Target, an SMI1/KNR4 family protein from Pseudomonas aeruginosa: MPYSRGGRFLSIGEIARESKLWSNLLNTGAFKGFKPEPQSGVAATWWSDLWIPFAANDEGDCICLDLEPAAEGAKGQVIQVWHDDGGREVLAGSFEKFVSDILR

Starting antibody Fv (heavy chain H: and light chain L:, each numbered sequentially): VH: QVQLVQSGAEVKKPGASVKVSCKASGYTFRFYTIHWVRQAPGQGLEWMGNINPYNGDTNYAEKFKNRVTMTRDTSISTAYMELSRLRSDDTAVYYCARGLPVIALNYWGQGTLVTVSS VL: DIVMTQSPLSLPVTPGEPASISCRSSQNLDDDDVYYVLEWYLQKPGQSPQLLIYKDSWRKSGVPDRFSGSGSGTDFTLKISRVEAEDVGVYYCFQTAKSPLTFGQGTKVEIK

Predicted complex (target, then binder):
């Protein structure tokens, strides 16, 4: 399901651009009033600048490395971020596990 | 199947107003910005502004700021653009287009021809 | 306002040959090369515009890989590696860096 809507891994330069895009949307109020519905372990926010987007699709979704999880989460866990849904799901406990899972 | 269906062509006199509707279907309306773009006959595309349907916030191009009002009715998934004090050079096809959280206008309405003539 | 200048404005092509369209902005669109700032649209005869390229170089799903976008700062390019008859129409660049958002004046591509 992380790639069921298409997507690709980002280069380092693309990661920086994607992070800035999301940060600008957050800072300009684009998500004002949006209600996050995170899985346990993910911070209750629509976006965090400590979520590092390393994959994205053409529908506005991304997959992030989570560097500031909620108390039940693991630093470095991989999460799904939807642009049109408040769900924030943990896909893997680490980047290594995430890559291992999609290569199987 | 994302669709944006606009209201029909209109003929107006100078000084009048026009309100074009854009009914969206096939997606969750409140999460996507609606942009309005016009095209005068034989001319290029001109961005007029946008609306965030979640909260109703608008951004207008300065050229139109005193004459345009963009609104939405989330209960019927419809955006509106109203342009007042029409002039003959407002004759154009008016498009609505859906943006992602980024702009990327990935679906467009069919366009609405507005003719302003005396 | 940021002026986007396209070149050429008219581009007659022979099917199977490459084509290249330039788009130049009147000011730098990217403060630190950390923003996506440019999109490309095609308007085929009698149709609404359609998105080809966004985020400077990302092809929208369903757009053939013969289309590619590149560039940064003030200079951007759309390339078509082999033009096909279905590619005729007017191509627009579109900057999203600063309000008001602005299109280039268009490049008409037609088969000669």
């Amino acid at each position: 399901m992380p790639y069921s809507r298409g997507g690709r891994f980002l280069s380092i330069g693309e990661i920086a651009r994607e992070s800035k895009l999301w940060s600008n949307l957050l800072n300009t109020g684009a998500f004002k009033g949006f209600k996050p519905e995170p899985q346990s372990g993910v911070a209750a926010t629509w976006w965090s600048d400590l979520w590092i987007p390393f994959a994205a699709n053409d529908e506005g979704d991304c997959i992030c490395l989570d560097l500031e999880p909620a108390a039940e989460g693991a630093k470095g866990q991989v999460i799904q971020v939807w642009h049109d849904d408040g769900g924030r799901e943990v896909l893997a406990g680490s980047f290594e596990k995430f890559v291992s899972d999609i290569l199987r | 199947q994302v669709q944006l269906v606009q209201s029909g062509a209109e003929v107006k006199k100078p000084g009048a107003s026009v309100k074009v509707s854009c009914k969206a279907s096939g997606y969750t309306f409140r999460f996507y910005t609606i942009h309005w773009v016009r095209q005068a006959p034989g001319q290029g595309l001109e961005w007029m502004g946008n609306i965030n349907p979640y909260n109703g916030d608008t951004n207008y191009a300065e050229k139109f700021k005193n004459r345009v009002t963009m609104t939405r009715d989330t209960s019927i998934s419809t955006a509106y653009m109203e342009l007042s004090r029409l002039r003959s050079d407002d004759t154009a096809v008016y498009y609505c287009a859906r943006g992602l959280p980024v702009i990327a206008l990935n679906y467009w309405g069919q366009g609405t021809l507005v003719t302003v003539s005396s | 306002d940021i002026v986007m200048t396209q070149s050429p404005l008219s581009l007659p092509v022979t099917p199977g040959e490459p084509a290249s369209i330039s788009c130049r902005s009147s000011q730098n669109l990217d403060d630190d090369d950390v923003y996506y700032v440019l999109e490309w649209y095609l308007q085929k005869p009698g149709q609404s515009p359609q998105l080809l390229i966004y985020k400077d170089s990302w092809r929208k799903s369903g757009v053939p890989d013969r289309f590619s976008g590149s560039g940064s700062g003030t200079d951007f390019t759309l390339k078509i590696s082999r033009v096909e008859a279905e590619d005729v129409g007017v191509y627009y660049c579109f900057q999203t860096a600063k309000s008001p958002l602005t299109f280039g004046q268009g490049t008409k591509v037609e088969i000669k």

All structures and binding outcomes here come from computation, and none has been measured.

## Step 1: H:L100->N + H:I103->L + H:N106->Q

In CDR-H3, H:L100 rests against target E59, H:I103 has no stable contact, and H:N106 grazes target D58. Predicted binding after these mutations is far better than that of the starting design, so this becomes the parent sequence.

H:N100 still touches E59 and now hydrogen-bonds to the backbone of D58 and E59. H:Q106 hydrogen-bonds to E59, while H:L103 only brushes D58. Elsewhere, H:Y32 gains a hydrogen bond to target D84, and H:N52 to the backbone of target A30. Well-placed amides plausibly suit the acidic D58/E59 loop, though no single mutation can take the credit.

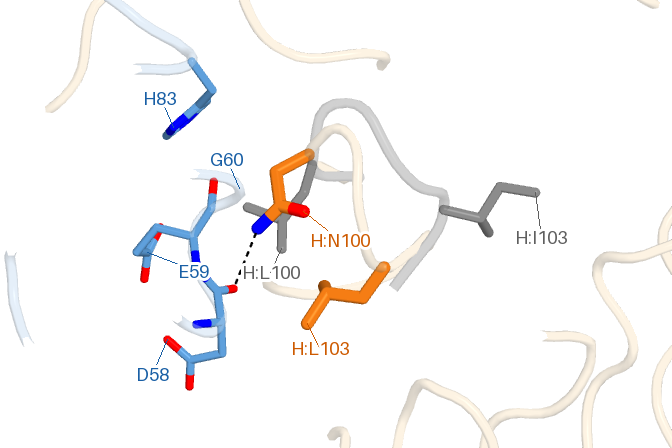
H:L100->N and H:I103->L near target D58, E59, G60 and H83, with old side chains gray, new ones orange and target residues blue. The close-ups each come from a single predicted structure, whose polar contacts are dashed; the text counts only contacts that most of the models share.

## Step 2: H:F31->M + H:A104->S + L:L101->Y

H:F31, in CDR-H1, lies against target F34, W46 and D84, while the other two positions have no lasting target contact. In the model, the combination seems to hurt binding.

H:M31 keeps the same neighbours, and H:S104 and L:Y101 gain none. The salt bridge from H:R98 to target E59 disappears, but any of the mutations could be responsible.

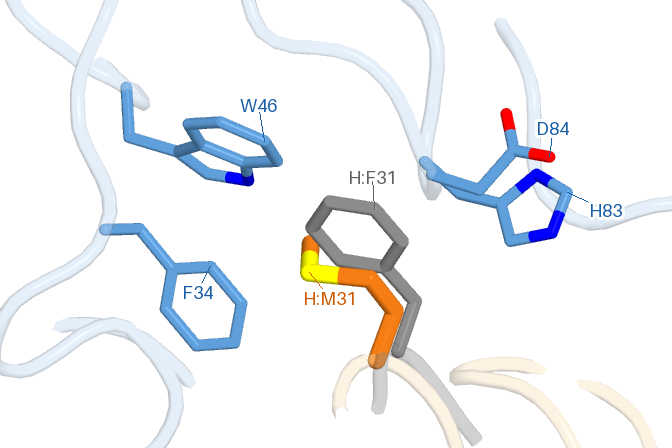
H:F31->M beside target F34, W46, H83 and D84.

## Step 3: H:F31->M

This time only the phenylalanine against target F34, W46 and D84 changes. The variant is predicted to be a worse binder than the parent sequence.

Methionine reaches the same residues, but a flexible chain probably fits this aromatic patch less well than a flat ring. This mutation alone could account for step 2.

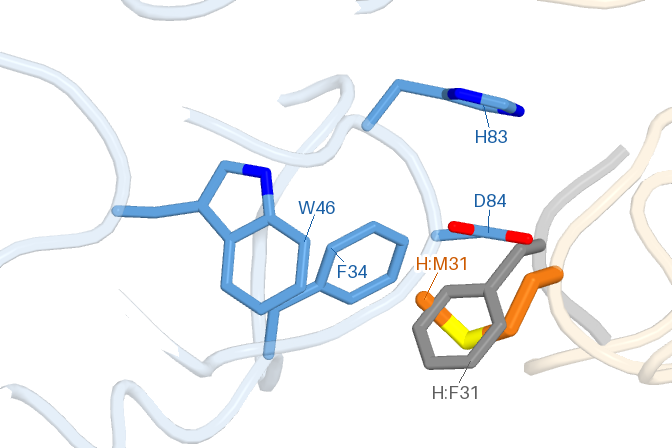
H:F31->M with target F34, W46, H83 and D84.

## Step 4: H:F31->K + L:Y54->S + L:K60->R

Along with H:F31 on the aromatic patch, this changes framework L:Y54 and CDR-L2 L:K60. Both touch target D58, and the lysine forms a salt bridge with it. Computed binding is far worse than the parent's.

H:K31 hydrogen-bonds to the target D84 backbone but loses W46. L:S54 has no stable contact, and L:R60 hardly reaches D58 despite keeping the charge. Two separate patches probably suffer at once.

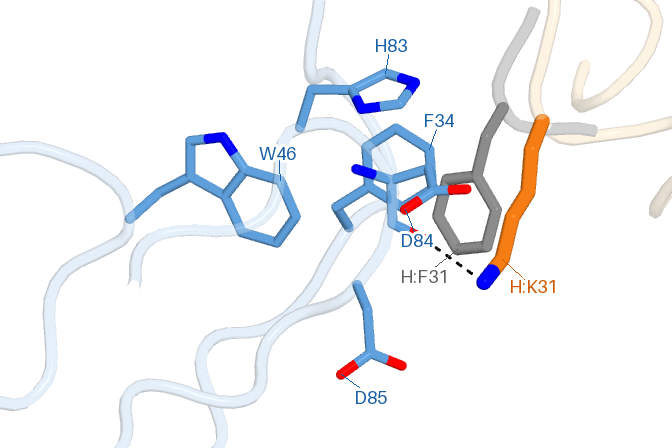
H:F31->K among target F34, W46, H83, D84 and D85.

## Step 5: H:Y54->M + H:L103->Y + L:K60->N

H:Y54, in CDR-H2, covers target G33 and F34 and hydrogen-bonds to the G33 backbone. H:L103 skims target D58, the salt-bridge partner of L:K60. Together, the mutations appear to hurt predicted binding badly.

The model cannot place the antibody reliably, so there are no new contacts to interpret. Losing both the ring and the charge is a possible cause.

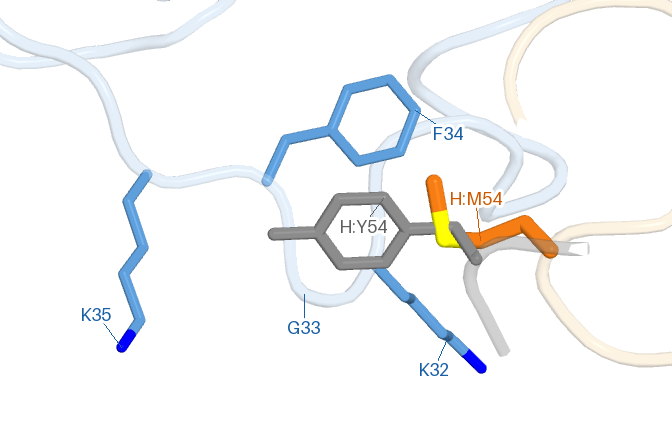
H:Y54->M near target K32, G33, F34 and K35.

## Step 6: H:Y54->E

The tyrosine over target G33 and F34 becomes glutamate. The model makes this a far worse binder than the parent sequence.

H:E54 holds no steady contact, even with target K32 and K35 nearby. This loop seems to reward ring packing and backbone hydrogen bonding more than opposite charge at this position.

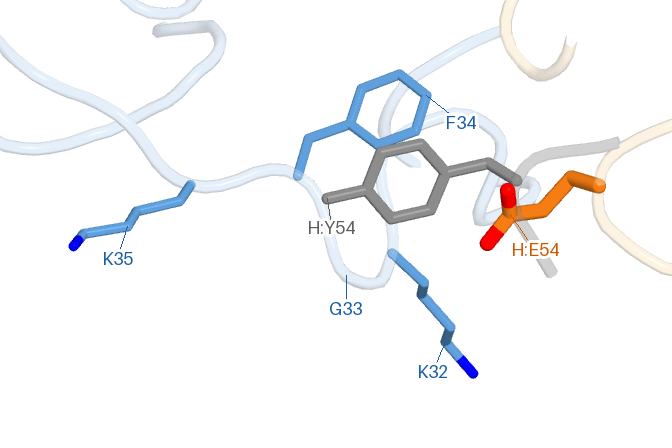
H:Y54->E near target K32, G33, F34 and K35.

## Step 7: H:F31->I

Isoleucine replaces the ring that meets target F34, W46 and D84. Binding is expected to be far worse than that of the parent sequence.

H:I31 keeps F34 and D84 but misses W46, and H:Y54 loses its hydrogen bond to target G33. Hydrophobicity alone looks insufficient, probably because the shorter, branched side chain cannot span the patch.

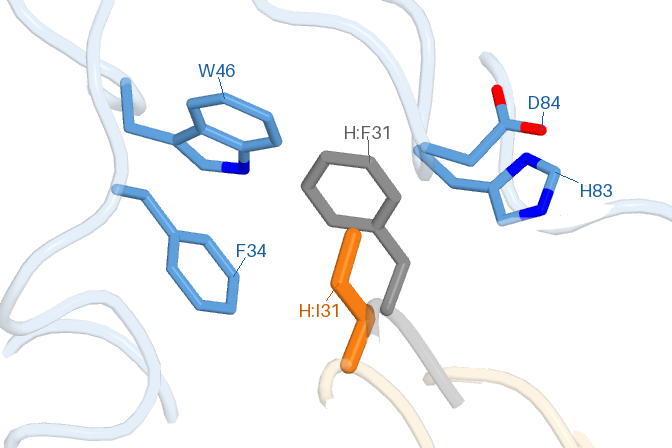
H:F31->I beside target F34, W46, H83 and D84.

## Step 8: L:Y36->L

L:Y36, in CDR-L1, leans on R17 in a target helix. The mutation seems not to matter for predicted binding, and the parent sequence stays.

L:L36 keeps R17 and picks up target L21, which H:V102 lets go. An aliphatic side chain can apparently do the ring's job here.

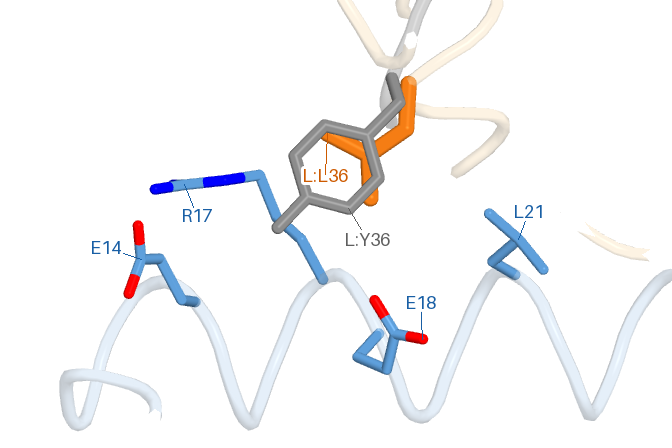
L:Y36->L alongside target E14, R17, E18 and L21.

## Step 9: H:N100->H + L:Y54->F + L:D56->L

H:N100 hydrogen-bonds to the backbone of target D58 and E59, L:Y54 touches D58, and CDR-L2 L:D56 forms a salt bridge with target R17. The variant is modelled as a far worse binder than the parent.

H:H100 turns to target H83, L:L56 loses R17, and L:F54 stays on D58. The H:R98 salt bridge to E59 also goes. The lost polar contacts are likely culprits, although their effects cannot be separated.

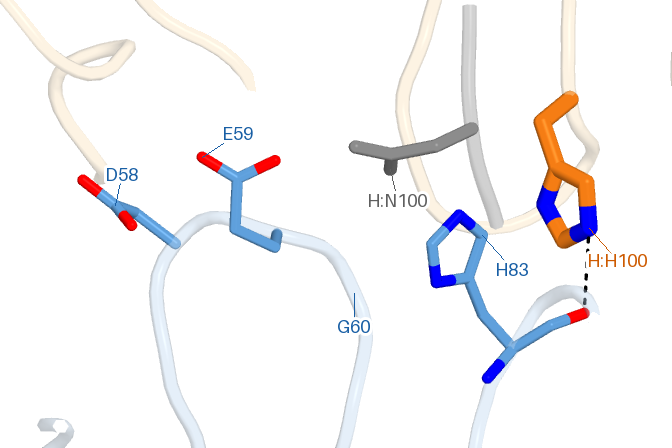
H:N100->H with target D58, E59, G60 and H83.

## Step 10: H:A104->S

H:A104 sits in CDR-H3 without a stable target contact. Predicted binding with serine is better than that of the parent sequence, and this variant becomes the new parent.

H:S104 makes no stable contact either, and H:N100 loses its hydrogen bond to the target E59 backbone, so the contacts do not explain the gain. The hydroxyl might support the loop's shape. This mutation was also in step 2, which shows how a combination can hide a useful change.

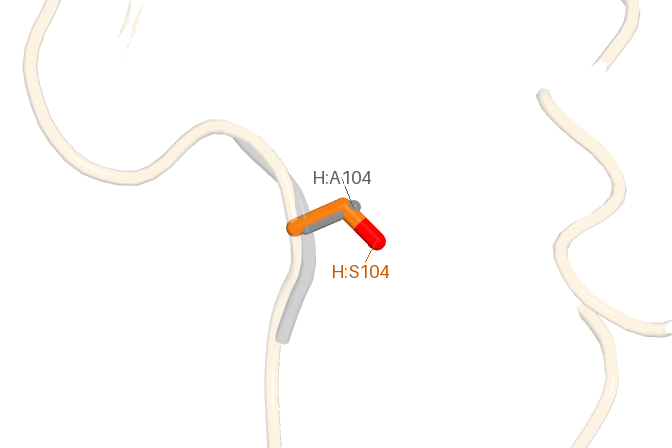
H:A104->S, with no target residue close enough to draw.

## Step 11: L:Y36->N

The tyrosine against target R17 becomes a small amide. This seems to hurt binding in the model.

L:N36 still touches R17, while L:K60 stops packing against target D58. Since leucine was tolerated, L:36 probably needs some nonpolar bulk against the arginine's carbon chain.

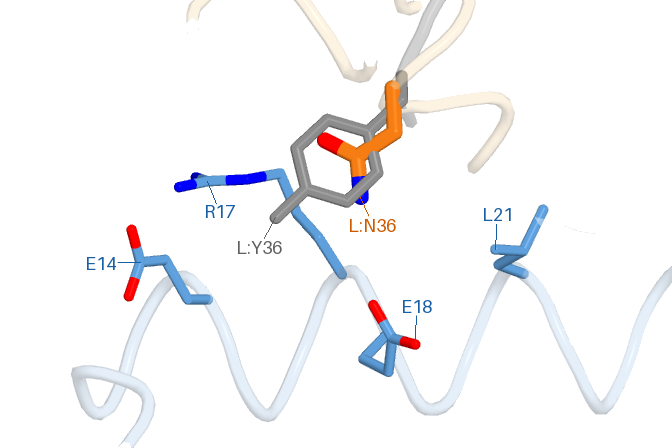
L:Y36->N alongside target E14, R17, E18 and L21.

## Step 12: H:Y54->E

In the current parent, H:Y54 covers target G33 and F34 and hydrogen-bonds to the backbone of G33 and K35. The glutamate variant is predicted to be a far worse binder.

H:E54 merely grazes target K32 and G33, and neighbouring H:N52 and H:N55 lose their hydrogen bonds to the target backbone. As in step 6, the tyrosine appears to anchor CDR-H2.

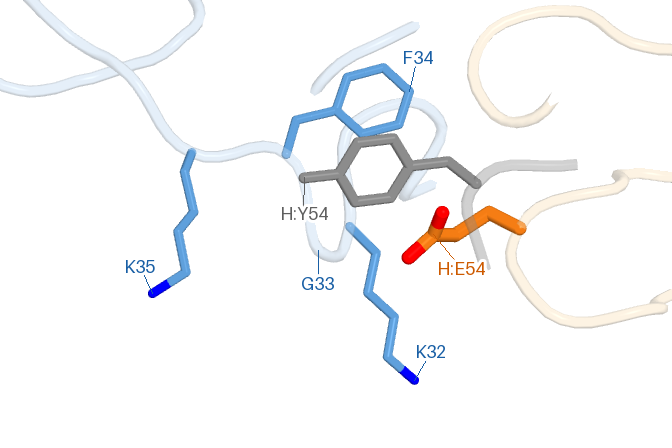
H:Y54->E beside target K32, G33, F34 and K35.

## Step 13: H:L103->Y

H:L103 makes only glancing contact with target D58. Computed binding after the mutation is far worse than the parent's.

H:Y103 now presses on D58, but H:N52, H:Y54 and H:N55 lose hydrogen bonds to the backbone of target A30, K35 and K32, respectively. The extra bulk may shift the antibody enough to loosen CDR-H2.

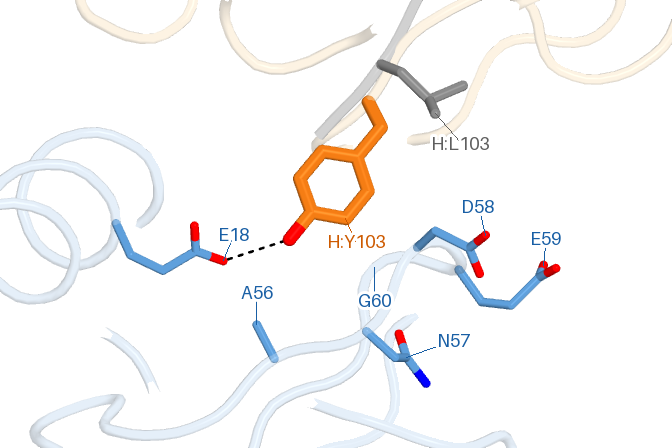
H:L103->Y near target E18 and A56 through G60.

## Step 14: H:Y32->R + H:Y54->D + H:L103->I

H:Y32, in CDR-H1, lies on target H83 and D84 and hydrogen-bonds to D84. H:Y54 holds the target's G33 to K35 stretch, and H:L103 brushes D58. This set seems to damage predicted binding severely.

No dependable binding pose emerges. Given the glutamate results, aspartate at H:54 is a reasonable suspect, but it is not tested alone.

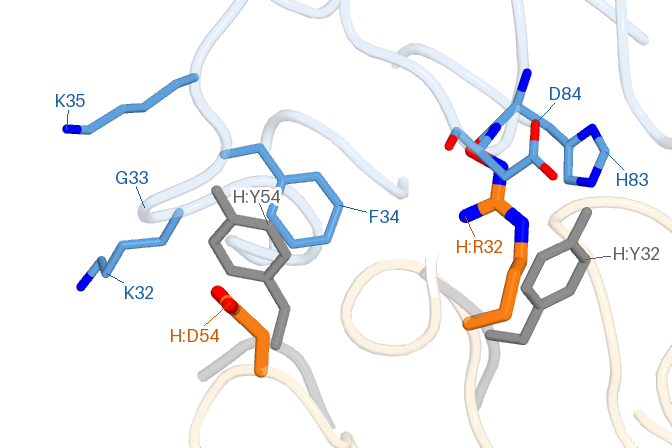
H:Y32->R and H:Y54->D with target K32 through K35, H83 and D84.

## Step 15: H:F31->Y + L:Y36->G + L:Y54->L

H:F31 contacts target F34, W46 and D84, and its backbone hydrogen-bonds to H83. L:Y36 and L:Y54 rest on target R17 and D58. The variant is expected to be a far worse binder than the parent sequence.

The modelled complex is too uncertain to read contacts from. Removing both light-chain rings may take away too much packing.

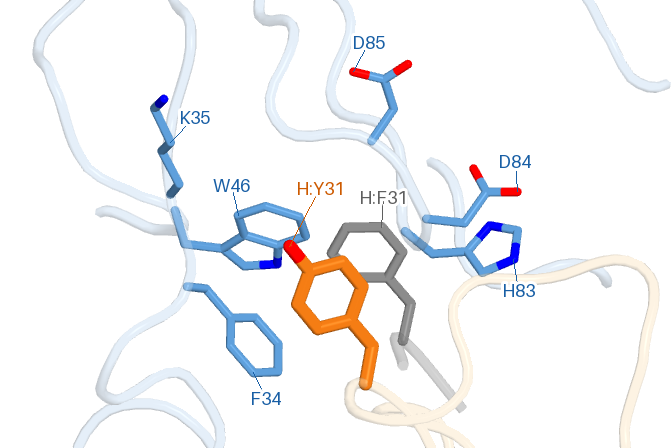
H:F31->Y among target F34, K35, W46 and H83 through D85.

## Step 16: H:F31->Y + H:N55->Q + L:Y36->K

H:F31 sits on the aromatic patch, H:N55 hydrogen-bonds to the target K32 backbone, and L:Y36 touches target R17. Predicted binding is far worse than that of the parent sequence.

H:Y31 keeps its packing partners, but the backbone bond to target H83 is gone. H:Q55 scarcely reaches K32, and L:K36 puts a positive charge against R17. Lost hydrogen bonds and charge repulsion could both contribute.

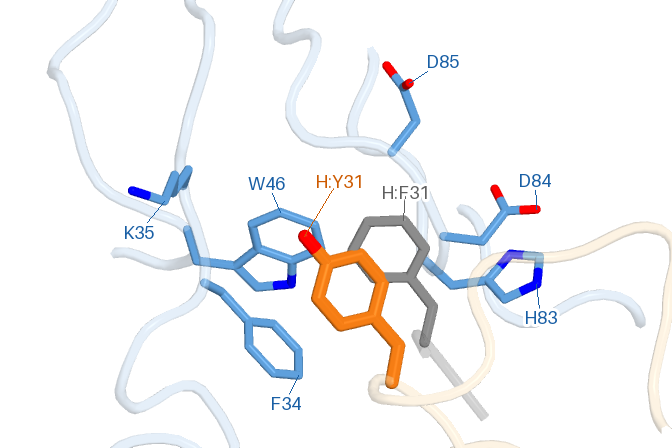
H:F31->Y near target F34, K35, W46 and H83 through D85.

## Step 17: L:Y54->N

The framework tyrosine against target D58 changes on its own. In the model, this seems to hurt binding greatly.

No reliable pose is found, so the reason is uncertain. The ring may provide a shelf for the D58 loop that asparagine is too small to supply.

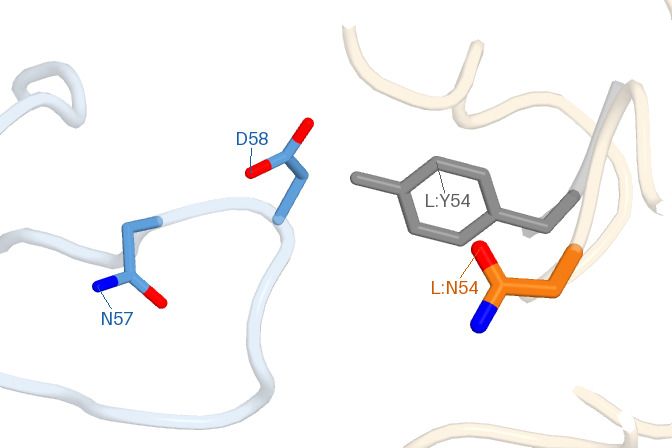
L:Y54->N beside target N57 and D58.

## The resulting design

The best design carries H:L100->N + H:I103->L + H:A104->S + H:N106->Q. It is predicted to bind far better than the start, with moderate confidence in the modelled interface.

Final sequence: VH: QVQLVQSGAEVKKPGASVKVSCKASGYTFRFYTIHWVRQAPGQGLEWMGNINPYNGDTNYAEKFKNRVTMTRDTSISTAYMELSRLRSDDTAVYYCARGNPVLSLQYWGQGTLVTVSS VL: DIVMTQSPLSLPVTPGEPASISCRSSQNLDDDDVYYVLEWYLQKPGQSPQLLIYKDSWRKSGVPDRFSGSGSGTDFTLKISRVEAEDVGVYYCFQTAKSPLTFGQGTKVEIK

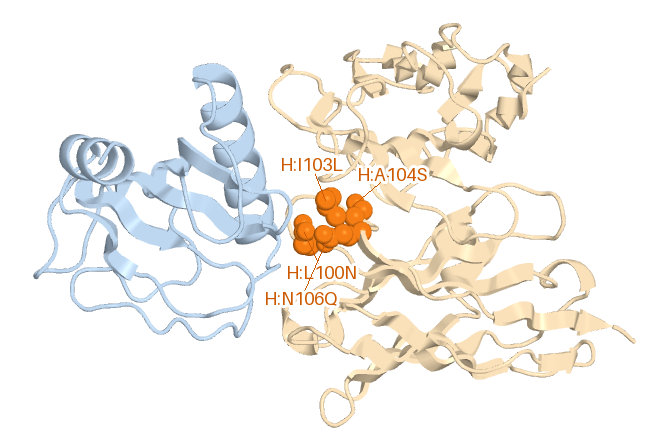
The whole final complex, with the target pale blue, the binder pale orange and side chains that differ from the start as orange spheres.

## What this target wants

The predictions favor phenylalanine at H:31 against target F34 and W46, and tyrosine at H:54 along the G33 to K35 loop. Around target D58 and E59, they favor the L:Y54 ring and amides at H:100 and H:106, though the amides were only introduced together, alongside H:L103. Salt bridges from H:R98 and L:K60 complete that patch. Serine is preferred over alanine at H:104 for reasons the contacts do not show, and L:36 accepts tyrosine or leucine against target R17.

The mutations that lower predicted binding on their own are the clearest ones to avoid: methionine or isoleucine at H:31, glutamate at H:54, a bulky tyrosine at H:103, and asparagine at L:36 or L:54.